Our target is the phosphocarrier protein HPr from Kurthia: MVSKAYTITAKEGLHARPCSLIVTEAMKYTADLSLAYNESEKNLKSIMAIMALGVPHNATIEIRANGADEEAALEAINAIIYAEKLAQ

We start from this nanobody, numbered sequentially along its chain: QVQLQESGGGSVQAGGSLRLSCVASGSVSSIELMDWYRQAPGKQRELVAGIFIFGIEFYGDFVKGRFTISRDNAKNTVYLQMDSLKPEDTAVYYCAAKRMGSDFKNSTYWGHGTQVTVSS

The site takes in HPr's helical residues Ala16, Arg17, Ser20, Leu21, Thr24, Met27 and Lys28, the loop residues Lys45 and Ser46, and the helical stretch Ile47, Met48 and Ala49. Every structure and every outcome here is computed, not measured. The starting nanobody, our current lead, has no reliable placement on HPr, so its residues have no contacts we can trust.

We begin in the nanobody's CDR2, with Phe52 to Met. Predicted engagement of the target is about unchanged. The flexible side chain leaves the placement unresolved, and we keep Phe.

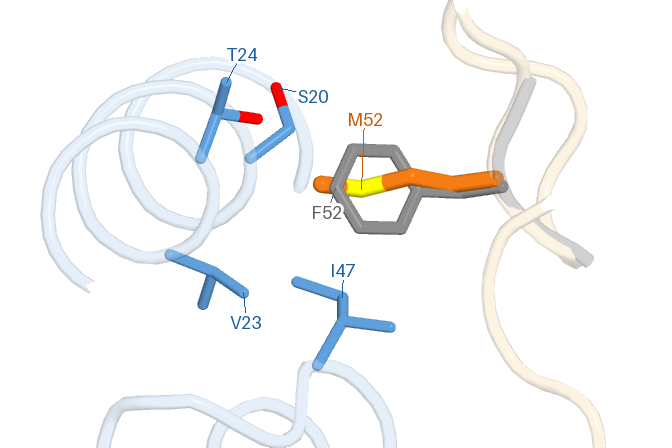
Phe52 to Met near HPr's Ser20, Val23, Thr24 and Ile47, with the old side chain gray, the new orange and target residues blue. Throughout, dashed lines are the polar contacts of just the one model drawn; the text follows the consensus of the predictions, so the two can differ.

Next come Phe54 to Ala and Phe58 to Trp in CDR2, with Met100 to Val and Ser102 to Ile in CDR3. With these in place, predicted binding falls. No clear pose emerges, and we cannot single out one mutation as the cause.

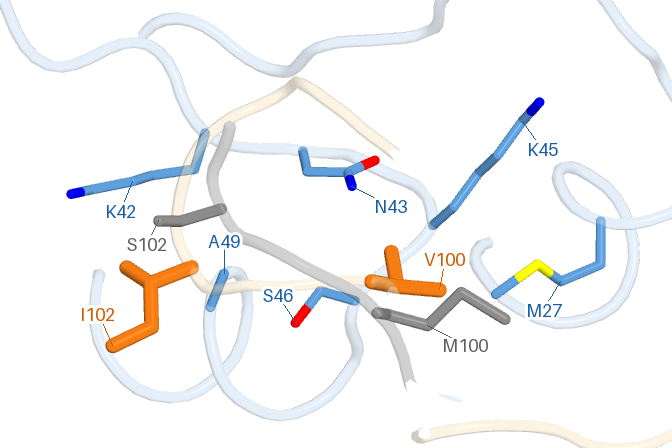
Met100 to Val and Ser102 to Ile near HPr's Met27, Lys45 and Ser46.

Now take Phe54 to Pro alone. Set against the current lead, its predicted binding is much the same. Proline removes a ring of aromatic surface and constrains the backbone, but between two unplaced designs that tells us little.

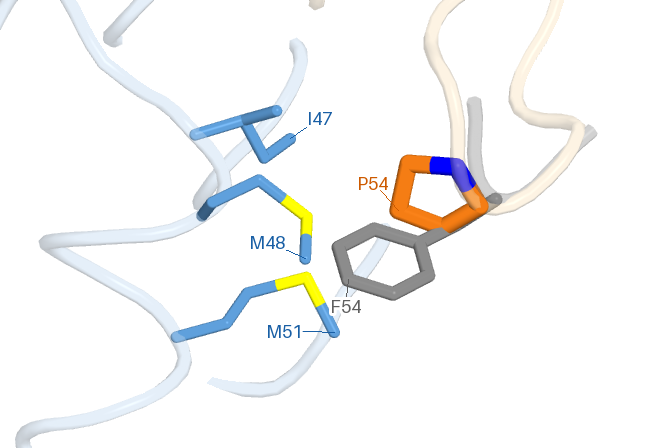
Phe54 to Pro near HPr's Ile47, Met48 and Met51.

In CDR1, Glu32 to Gly removes an acidic side chain altogether. Predicted engagement wanes. Glycine may loosen the loop, though we have no dependable pose to check.

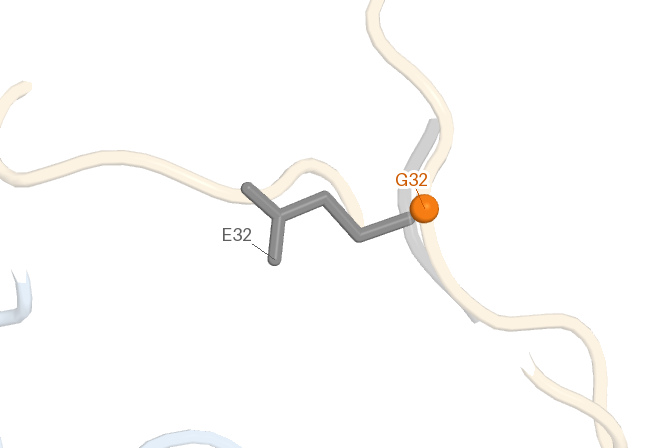
Glu32 to Gly, with the old binder overlaid on the new pose and no target residue close enough to draw.

Glu32 to Ser puts a small hydroxyl group there. Predicted binding falls, and the placement stays uncertain. Perhaps polarity cannot stand in for glutamate's reach or charge.

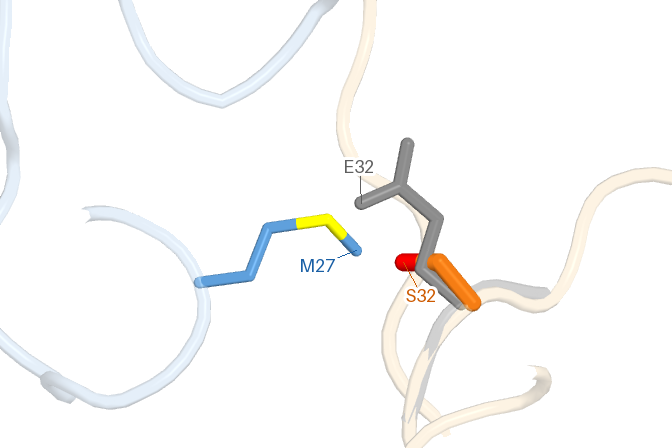
Glu32 to Ser near HPr's Met27, with the old binder overlaid on the new pose.

In CDR3, Asn106 to Tyr swaps a small amide for a large ring. Its predicted binding is inferior to the current lead's. Bulk may be awkward here, but no trustworthy contacts show why.

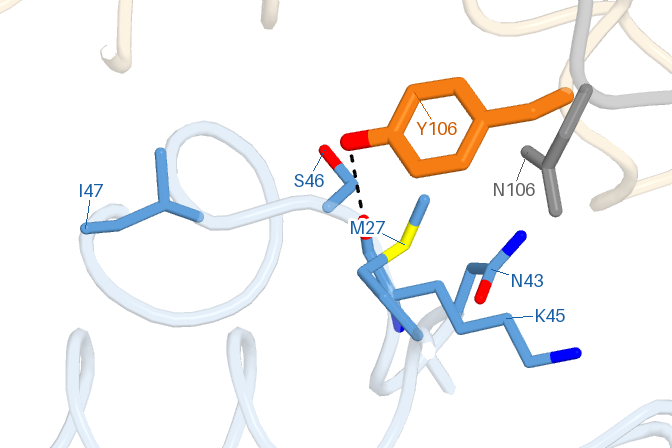
Asn106 to Tyr near HPr's Asn43, Lys45 and Ser46.

Glu32 to Val offers a small, branched hydrocarbon. Predicted engagement wanes, again without a settled pose. All the replacements so far remove the carboxylate, which suggests that it is useful in this background.

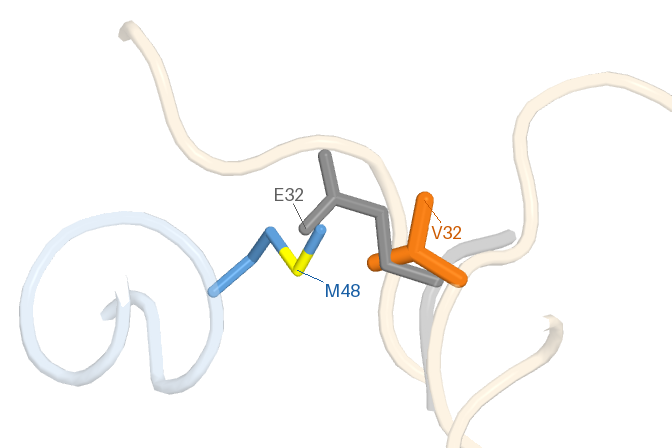
Glu32 to Val near HPr's Met48, with the old binder overlaid on the new pose.

Back in CDR2, we try Phe58 to Ile. With this in place, predicted binding rises. A credible pose appears, with Ile58 resting against HPr's Thr24. A compact, branched side chain probably fits this helix face better than a broad ring. The variant becomes the current lead.

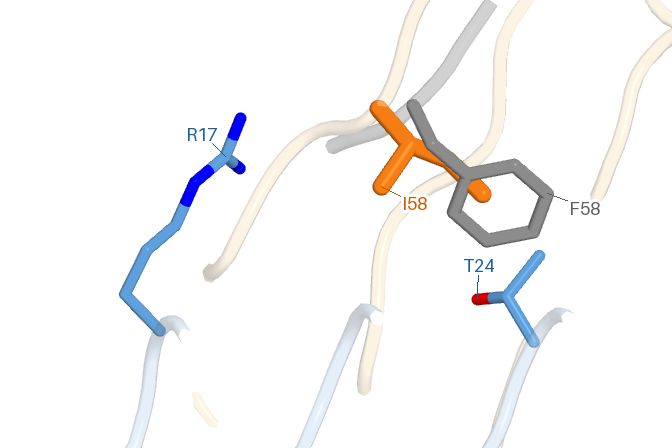
Phe58 to Ile near HPr's Arg17 and Thr24.

Now consider Asn106 to Ala. The asparagine hydrogen-bonds to HPr's Asn43 and lies against Lys45. Against the current lead, predicted binding is indistinguishable. Alanine keeps the Lys45 contact but loses the hydrogen bond, while the nanobody's Phe104 gains packing on HPr's Asp32 and Glu41 and a backbone hydrogen bond with its Leu33. These changes may cancel out, and Asn stays.

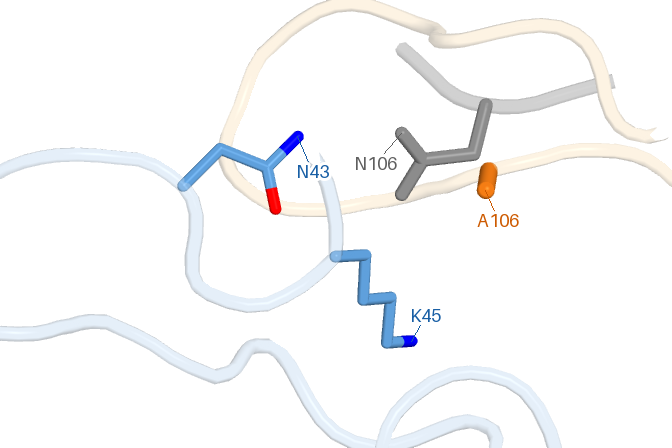
Asn106 to Ala near HPr's Asn43 and Lys45.

Next is Glu32 to Thr. In the current lead, the glutamate hydrogen-bonds to HPr's Ser46 and the backbone of Ile47, and packs against Ser46 and Met48. Predicted engagement wanes sharply, and the pose is no longer reliable. A helix begins here, and its exposed backbone NH groups suit a carboxylate. Threonine is probably too short to reach them, and it carries no charge.

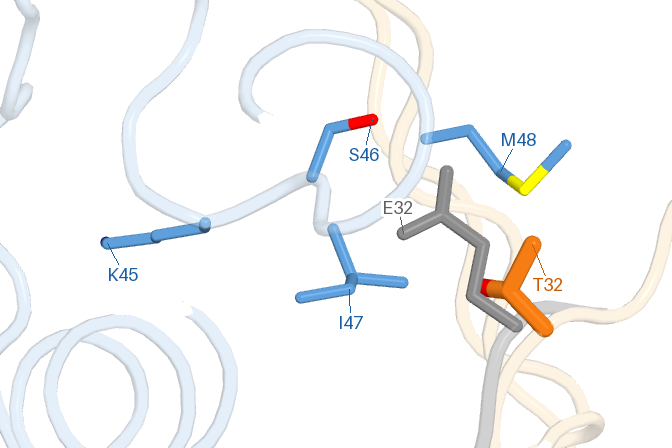
Glu32 to Thr near HPr's Ser46, Ile47 and Met48.

We now combine Glu32 to Val with three CDR3 mutations: Lys98 to Gln, Met100 to Glu and Thr108 to Arg. Glu32 holds the contacts we just saw, Lys98 only grazes HPr's Met27, Met100 lies against Met27, Lys45 and Ser46, and Thr108 has no consistent partner. With all four in place, predicted binding rises, and this becomes the current lead.

The pose shifts. Glu100 now hydrogen-bonds to Ser46 and the backbones of Ile47 and Met48, while Val32 packs against those two hydrophobic residues. Gln98 and Arg108 both meet Met27, and Gln98 bonds to the Lys45 backbone. Ile58 moves from Thr24 toward Leu21, and Phe104 reaches Met48 and Ala49, while Phe52 leaves Val23 and Ile53 leaves Met48. Glu100 seems to inherit the role of Glu32, which could explain why valine is now acceptable, but no single mutation can take the credit.

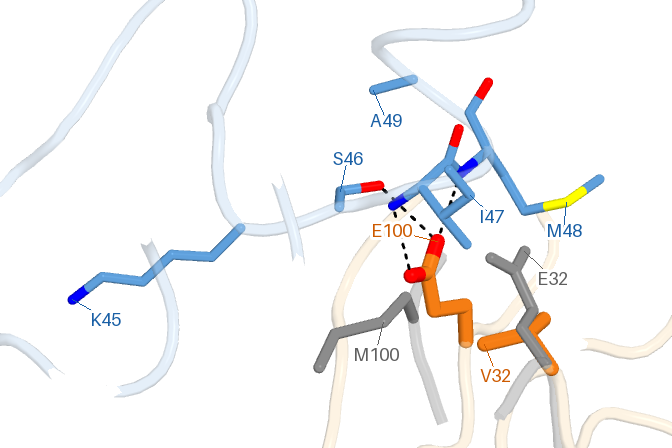
Met100 to Glu and Glu32 to Val near HPr's Ser46, Ile47 and Met48, with the old binder overlaid on the new pose.

Take Ile58 to Gln, where the isoleucine sits against HPr's Ser20 and Leu21. Compared with the current lead, predicted binding is far inferior. The model can no longer place the nanobody with confidence. A polar amide is probably a poor substitute for compact hydrocarbon beside Leu21.

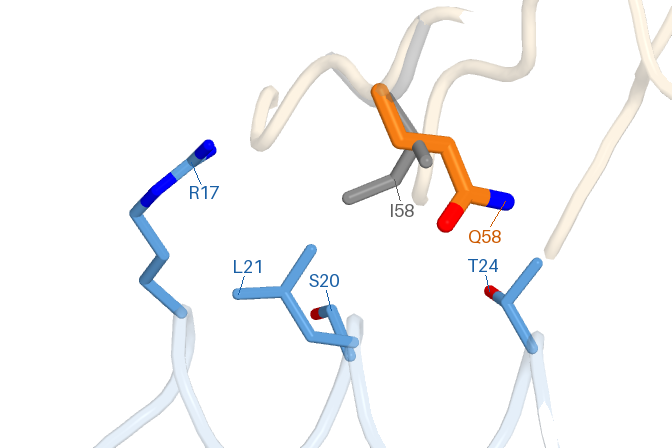
Ile58 to Gln near HPr's Ser20, Leu21 and Thr24, with the variant overlaid on the earlier pose.

Nearby is Ile56 to Trp. This isoleucine nestles against HPr's Ala16, Arg17 and Ser20. Predicted engagement drops steeply. Tryptophan keeps only Ala16, Ile58 slips from Leu21 to Thr24, and Arg108 loses Met27. The large ring seems not to fit, disturbing its neighbors' packing as well.

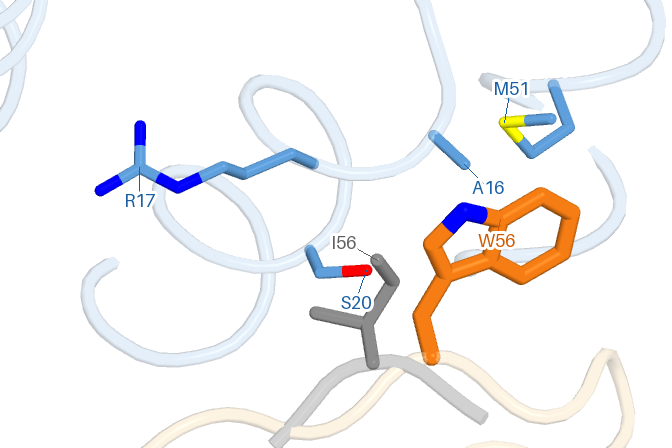
Ile56 to Trp near HPr's Ala16, Arg17 and Ser20.

Phe54 to Arg replaces a ring that covers HPr's Ala16 and Ile47. With arginine in place, predicted binding falls a long way, and no convincing pose remains. Putting a charge on this nonpolar patch is likely costly. Proline, which made little difference in the unplaced starting design, was at least uncharged.

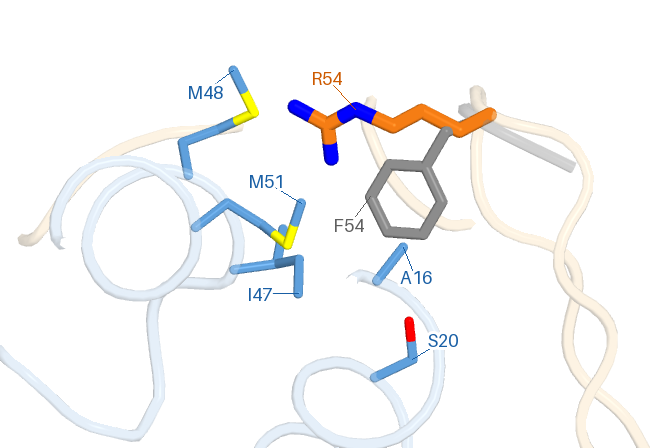
Phe54 to Arg near HPr's Ala16, Ile47 and Met48, with the variant overlaid on the earlier pose.

In CDR1 we try Leu33 to Phe, where the leucine touches HPr's Met27. Set against the current lead, its predicted binding is superior. Phe33 keeps that contact, the nanobody's framework Leu47 gains HPr's Lys28, and Ile58 regains Thr24, although Arg108 lets go of Met27. Aromatic rings pair well with methionine, and this one may help seat the nanobody along the helix. We carry it forward.

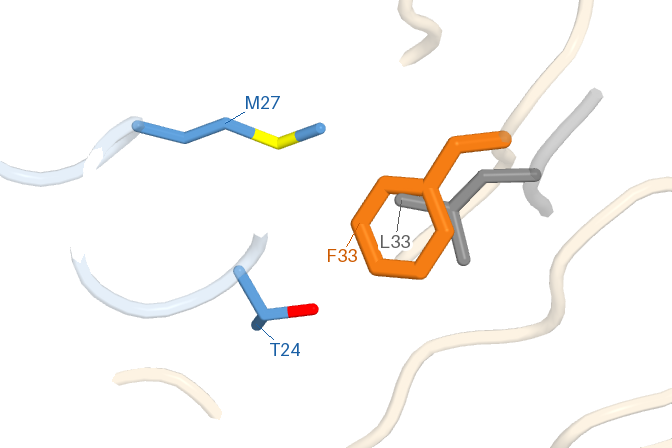
Leu33 to Phe near HPr's Thr24 and Met27.

Then comes Arg108 to Ile, at a residue that now only brushes HPr's Met27. Predicted engagement wanes sharply, and the placement becomes uncertain. So slight a contact does not explain so large a loss. Arginine might matter through its charge or the shape of CDR3.

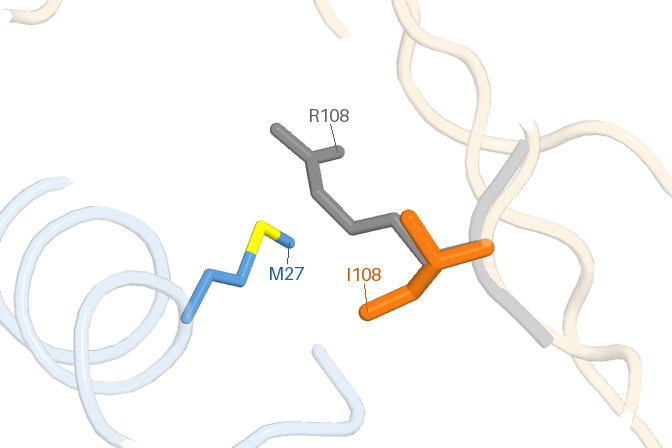
Arg108 to Ile near HPr's Met27, with the variant overlaid on the earlier pose.

Now we combine Phe52 to Leu, Ile58 to Phe, Gln98 to Lys and Asn106 to Asp. Phe52 lies against HPr's Ser20 and Ile47, and Ile58 against Ser20, Leu21 and Thr24. Gln98 touches Met27, and both it and Asn106 hydrogen-bond to the Lys45 backbone. With these mutations, predicted binding falls heavily, leaving no dependable pose. Restoring Phe58 undoes an earlier gain and is a plausible cause, but this variant cannot separate the four.

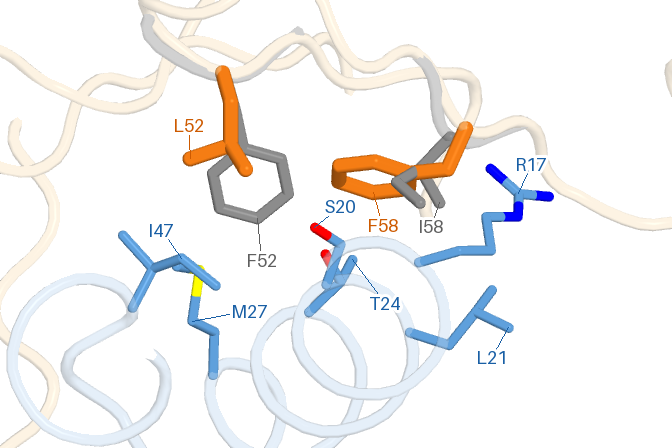
Ile58 to Phe and Phe52 to Leu near HPr's Ser20, Leu21, Thr24 and Ile47, with the variant overlaid on the earlier pose.

Phe52 to Ser, on its own, removes the ring that spans HPr's Ser20 and Ile47. Against the current lead, predicted binding is far inferior, and the pose is unresolved. Serine probably leaves a gap between the two helices. Methionine, neutral in the starting design, retained much more nonpolar bulk.

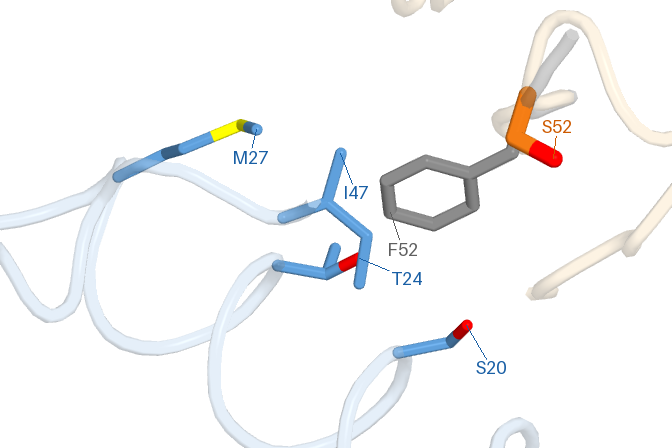
Phe52 to Ser near HPr's Ser20 and Ile47, with the variant overlaid on the earlier pose.

We also take Gln98 to Lys alone, where the glutamine touches HPr's Met27 and bonds to the Lys45 backbone. Predicted engagement intensifies. Lysine keeps both interactions, while Phe104 loses Met48 and Ala49, and Asn106 loses its backbone bond to Lys45. The contacts do not account for the gain, though a charged amine may be a better partner for a backbone carbonyl. Lysine, the original residue, is carried forward.

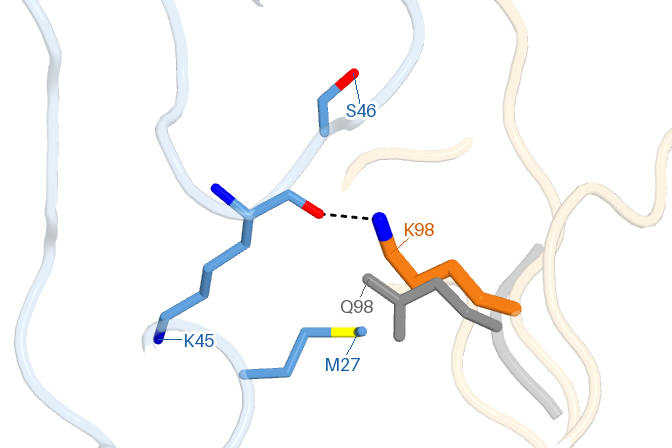
Gln98 to Lys near HPr's Met27, Lys45 and Ser46.

That variant is the best overall, with a confidently modelled interface and far better predicted binding than the start. It carries Glu32 to Val, Leu33 to Phe, Phe58 to Ile, Met100 to Glu and Thr108 to Arg.

Its sequence is: QVQLQESGGGSVQAGGSLRLSCVASGSVSSIVFMDWYRQAPGKQRELVAGIFIFGIEIYGDFVKGRFTISRDNAKNTVYLQMDSLKPEDTAVYYCAAKREGSDFKNSRYWGHGTQVTVSS

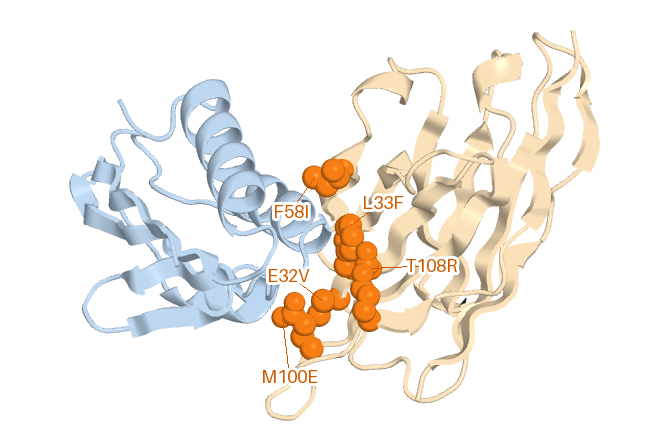
The whole final complex, with HPr pale blue, the nanobody pale orange and side chains that differ from the start as orange spheres.

So what does this target want? The predictions favor a hydrophobic CDR2: phenylalanines at 52 and 54 over HPr's Ile47, and compact isoleucines at 56 and 58 along the helix from Ala16 to Thr24, where the backbone of the nanobody's Glu57 also bonds to Arg17. They favor a carboxylate at HPr's Ser46 and the helix start beyond it, supplied here by Glu100, with Val32 packing on Ile47 alongside. At HPr's Met27 they favor an aromatic residue at 33 and a lysine at 98 that also reaches the Lys45 backbone, while framework Leu47 rests on HPr's Lys28. Arg108 appears worth keeping, though its role is unclear.

The predictions argue against a small polar residue at 52, a positive charge at 54, a bulky ring at 56, and either a ring or an amide at 58. They also argue against removing Glu32 unless another acidic side chain takes its place at Ser46.